Reshaping a nanobody against glutaredoxin 3

The target was glutaredoxin 3 from Eubacterium, or possibly one domain of it: MQNRKITLYTWPHCPFCISAKRLLKARGLQYEDYNILGKSAEKEDLIAKTGQTTVPYIFFDDELIGGYSELAALDDSGKLAEIFGK

The starting binder was this nanobody: QVQLQESGGGLVQAGGSLRLSCAASGHTSSIKAIGWFRQAPGKEREFVGAIRLLTGVTSYADSVKDRFTISRDNAKNTVYLEMNNLKPEDTAVYYCAAMESSWRDLRGLEYYSYWGQGTQVTVSS

Folding the sequences together gives this model.
């Protein structure tokens, strides 16, 4: 059982969103993906909550990781495997 | 009710290294991230780098990436900023700050609720 919940808020055709999902799948990590394209109220709530203005929004439980660049850095350093016990 | 104290600042020649410490006390269980900011004379306080305490995720300003490293000790009450290959442009008062939110962008100084008093770093040429 995965020890932390991964949640993404994405646009379906965003290259960084696609890359984030591809990376998580390649590492065998399960995630929930919320498509927010065209949902400006939801995007405004995320901006107000986080201060991040770009997709994807990536959360481990309630902790904002950031976008794809931050996820990729965790993967490259081996930290992603450590966080998830892999 | 969190107190932060920076230490380790001083005078160093260009190309040198320093390690700053940020010691946290008080209600430290509420802290979710520690950030480092700096302010040079006549300039606005700017983001240097930060670490999320639960996962160890770090973020750095482009100007210091690959030269500065943020780490924490095993007791998790002290965060370090290791500064290498220092340049005169790095001269500033360095502040550590604490964020109580796990969901805020690390770069936003307005999201940090507690601030230290700062430690001076001076890099001579």
């Amino acid at each position: 059982m995965q020890n932390r919940k991964i949640t993404l808020y994405t646009w379906p055709h965003c290259p960084f969103c696609i890359s984030a999902k591809r990376l998580l799948k390649a590492r065998g990590l399960q995630y929930e993906d919320y498509n927010i394209l065209g949902k400006s109220a939801e995007k405004e709530d995320l901006i107000a909550k986080t201060g991040q203005t770009t997709v994807p929004y990536i959360f481990f439980d309630d902790e904002l990781i950031g976008g794809y660049s931050e996820l990729a850095a965790l993967d490259d350093s081996g930290k992603l495997a450590e966080i998830f016990g892999k | 009710q969190v107190q932060l104290q920076e230490s380790g600042g001083g005078l160093v020649q260009a190309g040198g290294s320093l390690r700053l410490s940020c010691a946290a006390s008080g209600h430290t269980s509420s802290i979710k991230a520690i950030g480092w900011f700096r302010q040079a004379p006549g300039k606005e306080r700017e983001f240097v780098g930060a670490i999320r305490l639960l996962t160890g995720v770090t973020s750095y300003a482009d100007s210091v990436k690959d030269r500065f490293t943020i780490s924490r000790d095993n007791a998790k009450n002290t965060v370090y900023l290791e500064m290498n290959n220092l340049k005169p442009e790095d001269t500033a008062v360095y502040y550590c700050a604490a964020m109580e939110s796990s969901w805020r962008d690390l770069r936003g100084l307005e999201y940090y609720s507690y601030w230290g008093q700062g430690t001076q770093v001076t890099v001579s040429s």

The site lay around the target's strand from Glu63 to Gly66, with Asp61 and Asp62 in the preceding loop and the stretch from Ala48 to Gln52 nearby. Numbering runs sequentially along each chain, with no antibody scheme. Every structure and effect here came from computer prediction, and none was measured. Each mutant was compared with the baseline, the best design up to that point.

The binder bearing arginine 52 to lysine, in CDR2, was predicted to engage the target less tightly than the starting design. The charge stayed and the side chain shortened, but neither molecule had a reliable placement on the target, so contacts could not explain the drop.

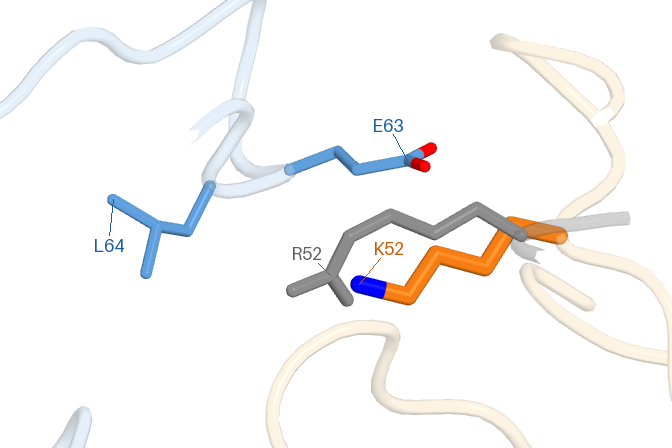
Arginine 52 to lysine near the target's Glu63 and Leu64, with the old side chain gray, the new one orange and target residues blue. In every panel, a dashed line is a polar contact in that particular model; the discussion ignores those that don't recur across predictions.

The next mutant combined glycine 56 to tyrosine in CDR2 with serine 102 to aspartate in CDR3. All told, it was expected to bind more weakly. It added a ring to one loop and a negative charge to another, and with no dependable model of the complex, neither could be singled out.

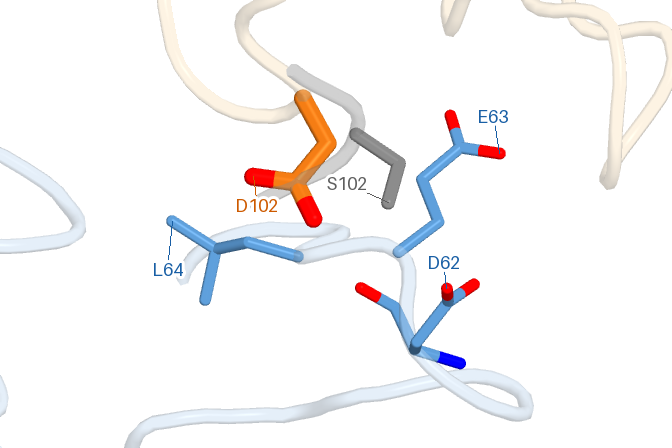
Serine 102 to aspartate, with the target's Asp62, Glu63 and Leu64.

For lysine 32 to leucine, in CDR1, the prediction was a setback. A hydrophobic side chain replaced a charged one, and the binding position remained uncertain.

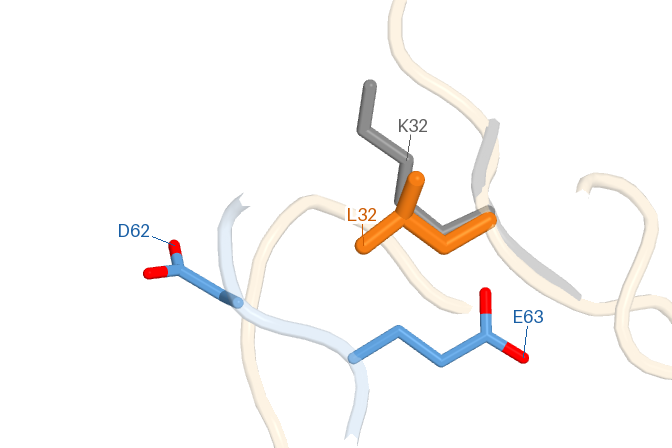
Lysine 32 to leucine near the target's Asp62 and Glu63, with the old binder overlaid on the new pose.

With arginine 52 to glutamine, the binder was modelled to grip the target worse. Glutamine kept the capacity for hydrogen bonding and gave up the charge, but there were still no trustworthy contacts to interpret.

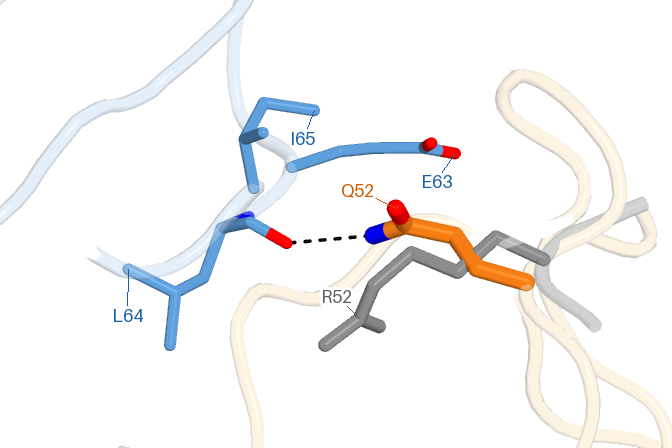
Arginine 52 to glutamine, with the target's Glu63, Leu64 and Ile65.

The mutant carrying serine 102 to alanine and arginine 104 to lysine was predicted to hold the target less tightly than the baseline. Both substitutions trimmed hydrogen-bonding groups from CDR3. The docking stayed unresolved, and the starting design remained the baseline.

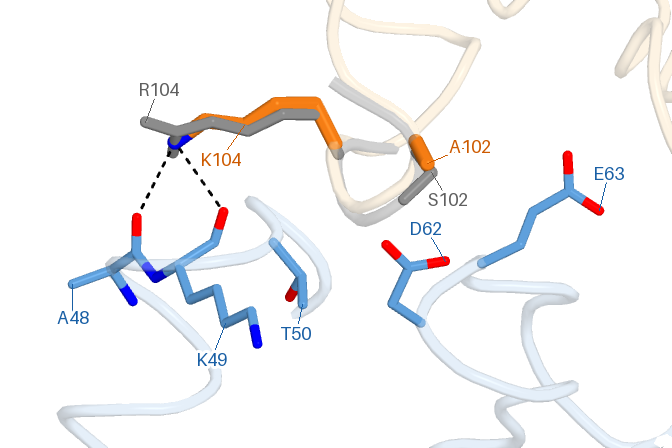
Serine 102 to alanine and arginine 104 to lysine, with the target's Ala48, Lys49, Thr50, Asp62 and Glu63.

The leucine 54 to isoleucine variant, changed in CDR2, was computed to bind more strongly and became the baseline. A credible complex now appeared, with the binder's Ile54 resting against the target's Glu63. Isoleucine is the same size as leucine but branches closer to the backbone, which may have steadied the loop in a shape that suited the target's strand.

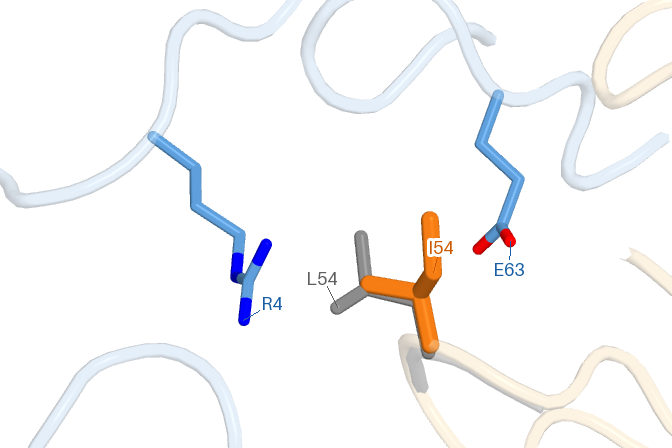
Leucine 54 to isoleucine, with the target's Arg4 and Glu63.

Serine 102 to alanine, now on its own, was a predicted setback. The serine had hydrogen bonded to the side chain and backbone of the target's Asp62, packed against Asp62 and Glu63, and paired backbone to backbone with Leu64. The alanine mutant had no reliable placement, suggesting that this particular arrangement depended on the hydroxyl.

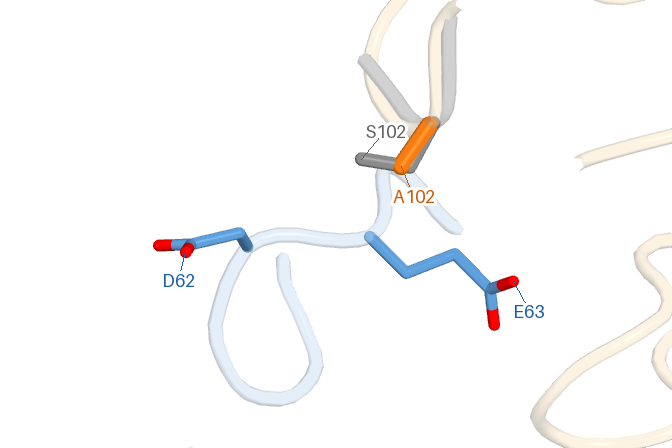
Serine 102 to alanine, with the target's Asp62 and Glu63.

With isoleucine 54 to tyrosine and glycine 56 to leucine, the expected grip was worse. Ile54 had lain against the target's Glu63, while Gly56 only grazed Lys79. After both were enlarged, the model could no longer place the binder with confidence. Crowding at either position was a possible cause.

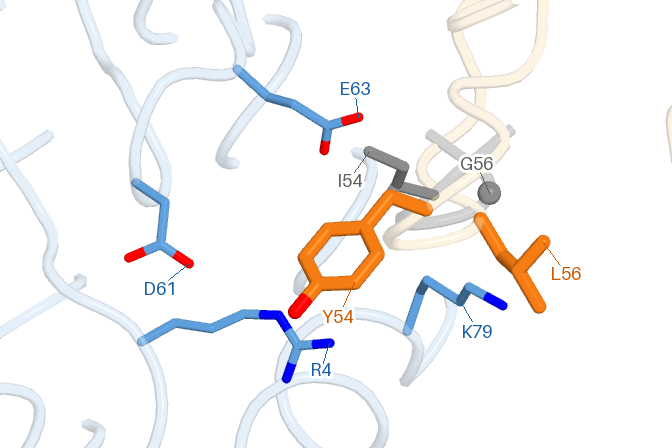
Isoleucine 54 to tyrosine and glycine 56 to leucine, with the target's Arg4, Asp61, Glu63 and Lys79.

The binder bearing arginine 52 to lysine, this time alongside Ile54, was predicted to engage the target far less tightly than the baseline. The arginine had packed against the target's Glu63 and Leu64 and hydrogen bonded to the Leu64 backbone. With lysine the defined complex was lost, perhaps because its shorter reach did not suit this orientation of the binder.

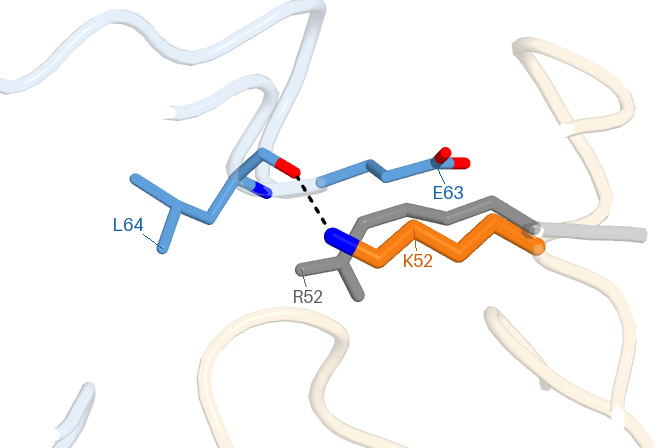
Arginine 52 to lysine, with the target's Glu63 and Leu64.

Lysine 32 to leucine, on the same baseline, gave a variant computed to bind much more weakly. The lysine had only brushed the target's Glu63, yet the mutant had no dependable docking. So slight a contact did not explain so large a loss.

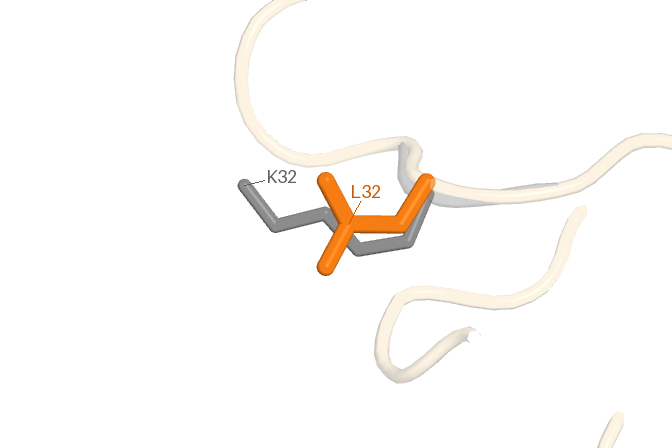
Lysine 32 to leucine, with the variant overlaid on the earlier design's pose and no target residue close enough to draw.

For serine 102 to methionine together with tyrosine 111 to serine, the prediction was a major setback. Methionine could not reproduce the serine's hydroxyl bonding to the target's Asp62, and the CDR3 residue that had packed on Gly51, Tyr111, lost its ring. Either change might have cost the binder its reliable placement.

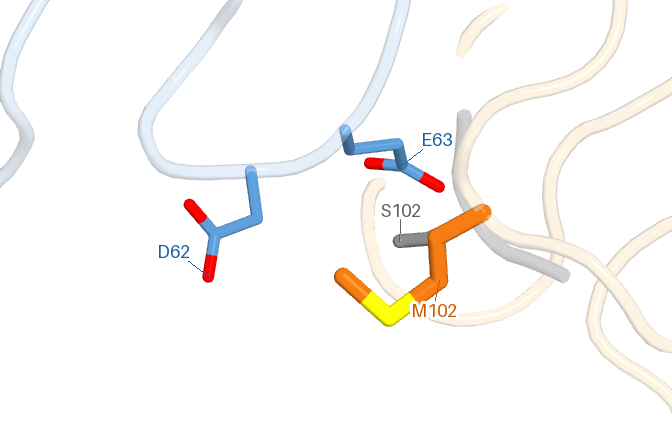
Serine 102 to methionine, with the target's Asp62 and Glu63.

With threonine 55 to serine, in CDR2, the binder was predicted to grip better, and it became the baseline. The threonine had packed against the target's Arg4 and Glu63 and hydrogen bonded to Glu63. Serine gave up the packing, kept the hydrogen bond, and also reached Glu63 through its own backbone. Elsewhere, the binder's Val57 met the target's Glu70 and its Asp105 met Gly51, while Ser102 stopped packing on Asp62. Removing a methyl group may have let the loop settle more snugly.

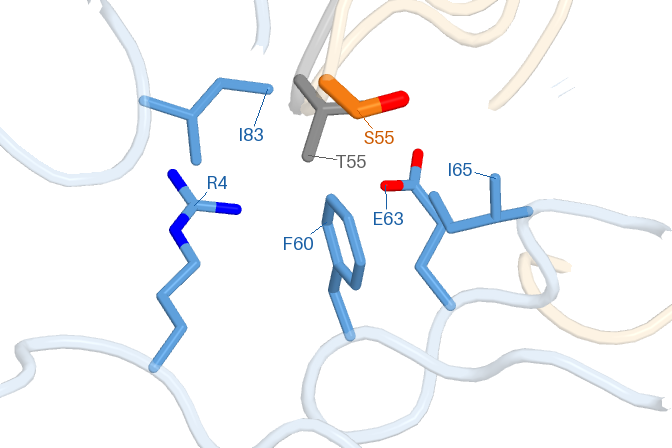
Threonine 55 to serine, with the target's Arg4, Phe60, Glu63, Ile65 and Ile83.

The mutant bearing serine 55 to alanine and, in CDR3, tryptophan 103 to arginine was expected to engage the target more tightly, and both substitutions were kept. Ala55 lost the side-chain hydrogen bond to the target's Glu63, retained the backbone one, and packed against Leu74, a natural partner for a methyl group. Trp103 had leaned on the target's Lys49 and bonded to its backbone, whereas Arg103 bonded to the Ala48 backbone and lay against Thr50.

The whole binder also shifted. Its Lys32 now packed on the target's Asp62 and Glu63 and formed a salt bridge with Asp62. Its Arg52 stopped packing on Glu63 and Leu64, and its Val57 left Ile65. The gain could not be assigned to either substitution alone.

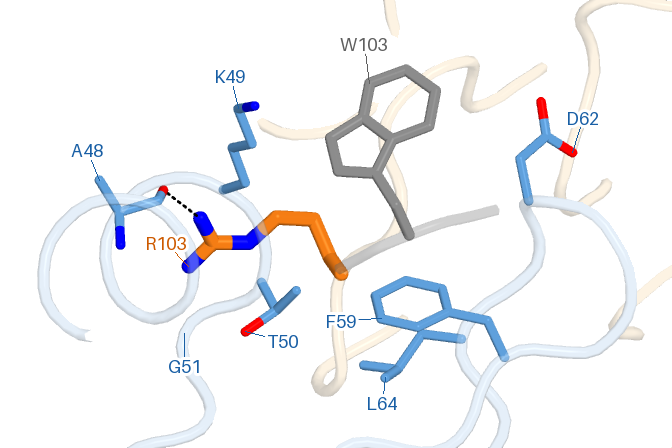
Tryptophan 103 to arginine, with the target's Ala48, Lys49, Thr50, Gly51, Phe59, Asp62 and Leu64.

The variant with arginine 52 to tyrosine and isoleucine 54 to lysine was modelled to bind far more weakly. Arg52 had hydrogen bonded to the backbone of the target's Leu64. Ile54 had nestled against Arg4, Phe60, Asp61 and Glu63, with its backbone bonded to Glu63. No credible complex remained. A lysine beside Arg4 and Phe60 may have been unwelcome, but the rigid ring at 52 could equally have been responsible.

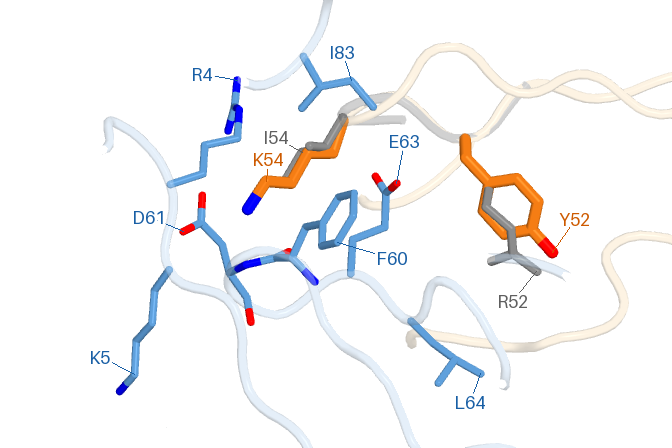
Arginine 52 to tyrosine and isoleucine 54 to lysine, overlaid on the earlier design's pose, with the target's Arg4, Lys5, Phe60, Asp61, Glu63, Leu64 and Ile83.

Arginine 52 to lysine combined with serine 102 to alanine was a predicted improvement, and both were carried forward. Lys52 kept the hydrogen bond to the backbone of the target's Leu64 and added one to that of Ile65. Ser102 had by now been bonding only to the Asp62 backbone, and alanine exchanged that for light contact with Lys49, Thr50, Phe59, Asp62 and Leu64. Each substitution had fared poorly by itself on earlier baselines. The shifted binder probably relied less on the old side chains, although the pairing itself may have mattered.

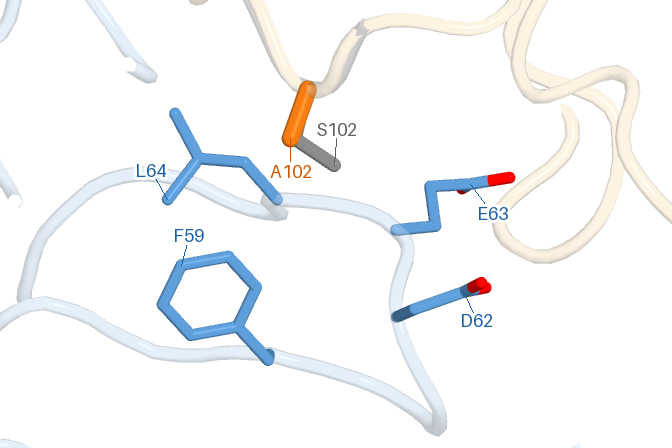
Serine 102 to alanine, with the target's Phe59, Asp62, Glu63 and Leu64.

With lysine 32 to leucine on this baseline, the computed grip was better, and the substitution was kept. Leucine gave up the salt bridge to the target's Asp62 but still packed against Asp62 and Glu63. The binder's Lys52 gained packing on Glu63, and its Arg104 on Leu64. A surface salt bridge competes with water and can be worth little, so better packing plausibly outweighed it. Leucine had hurt the prediction twice before, and it helped only once position 32 lay firmly against the target.

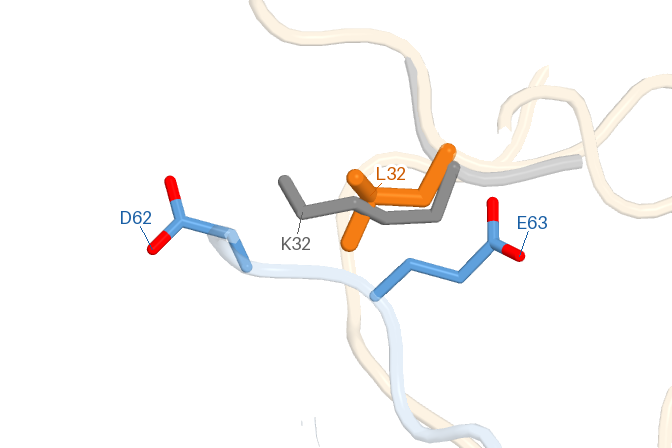
Lysine 32 to leucine, with the target's Asp62 and Glu63.

That mutant was the best design overall, with a confidently modelled interface and far better predicted binding than the start. It carried Leu32, Lys52, Ile54, Ala55, Ala102 and Arg103: QVQLQESGGGLVQAGGSLRLSCAASGHTSSILAIGWFRQAPGKEREFVGAIKLIAGVTSYADSVKDRFTISRDNAKNTVYLEMNNLKPEDTAVYYCAAMESARRDLRGLEYYSYWGQGTQVTVSS

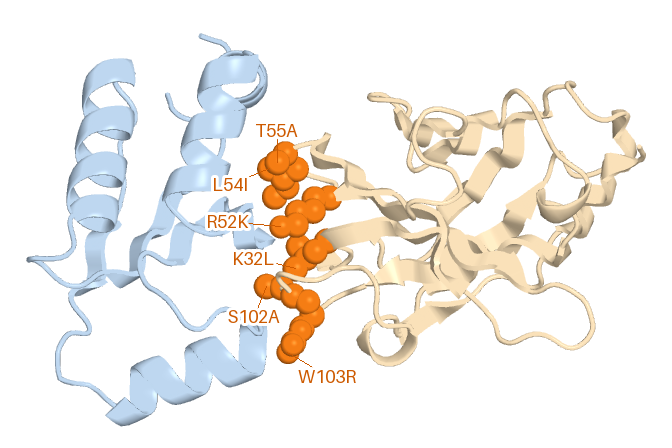
The whole final complex, with the target pale blue, the binder pale orange and the side chains that differ from the start as orange spheres.

So what did this target want? The predictions favored a binder centered on the target's Glu63, which took hydrogen bonds from the CDR2 backbone at Leu53, Ile54 and Ala55. Around that anchor they favored isoleucine at 54 against Arg4, Phe60 and Asp61, a small residue at 55 beside Leu74, and a long, positively charged donor at 52 for the Leu64 backbone. In the final arrangement, leucine at 32 covered Asp62 and Glu63, and alanine was enough at 102.

CDR3 supplied the other anchor through its arginines. Arg103 reached the target's Ala48 backbone and Thr50. Arg104, present from the start, paired backbone to backbone with Thr50, hydrogen bonded to Gln52, packed on Gln52 and Leu64, and formed a salt bridge with Glu70.

The predictions disfavored mutants with bulky residues at 56, tyrosine or lysine at 54, tyrosine or glutamine at 52, and aspartate or methionine at 102, though most of these were tried only in pairs. They also cautioned against discarding a substitution for good, since the choices at 32, 52 and 102 were favored only after the binder had settled into a new position.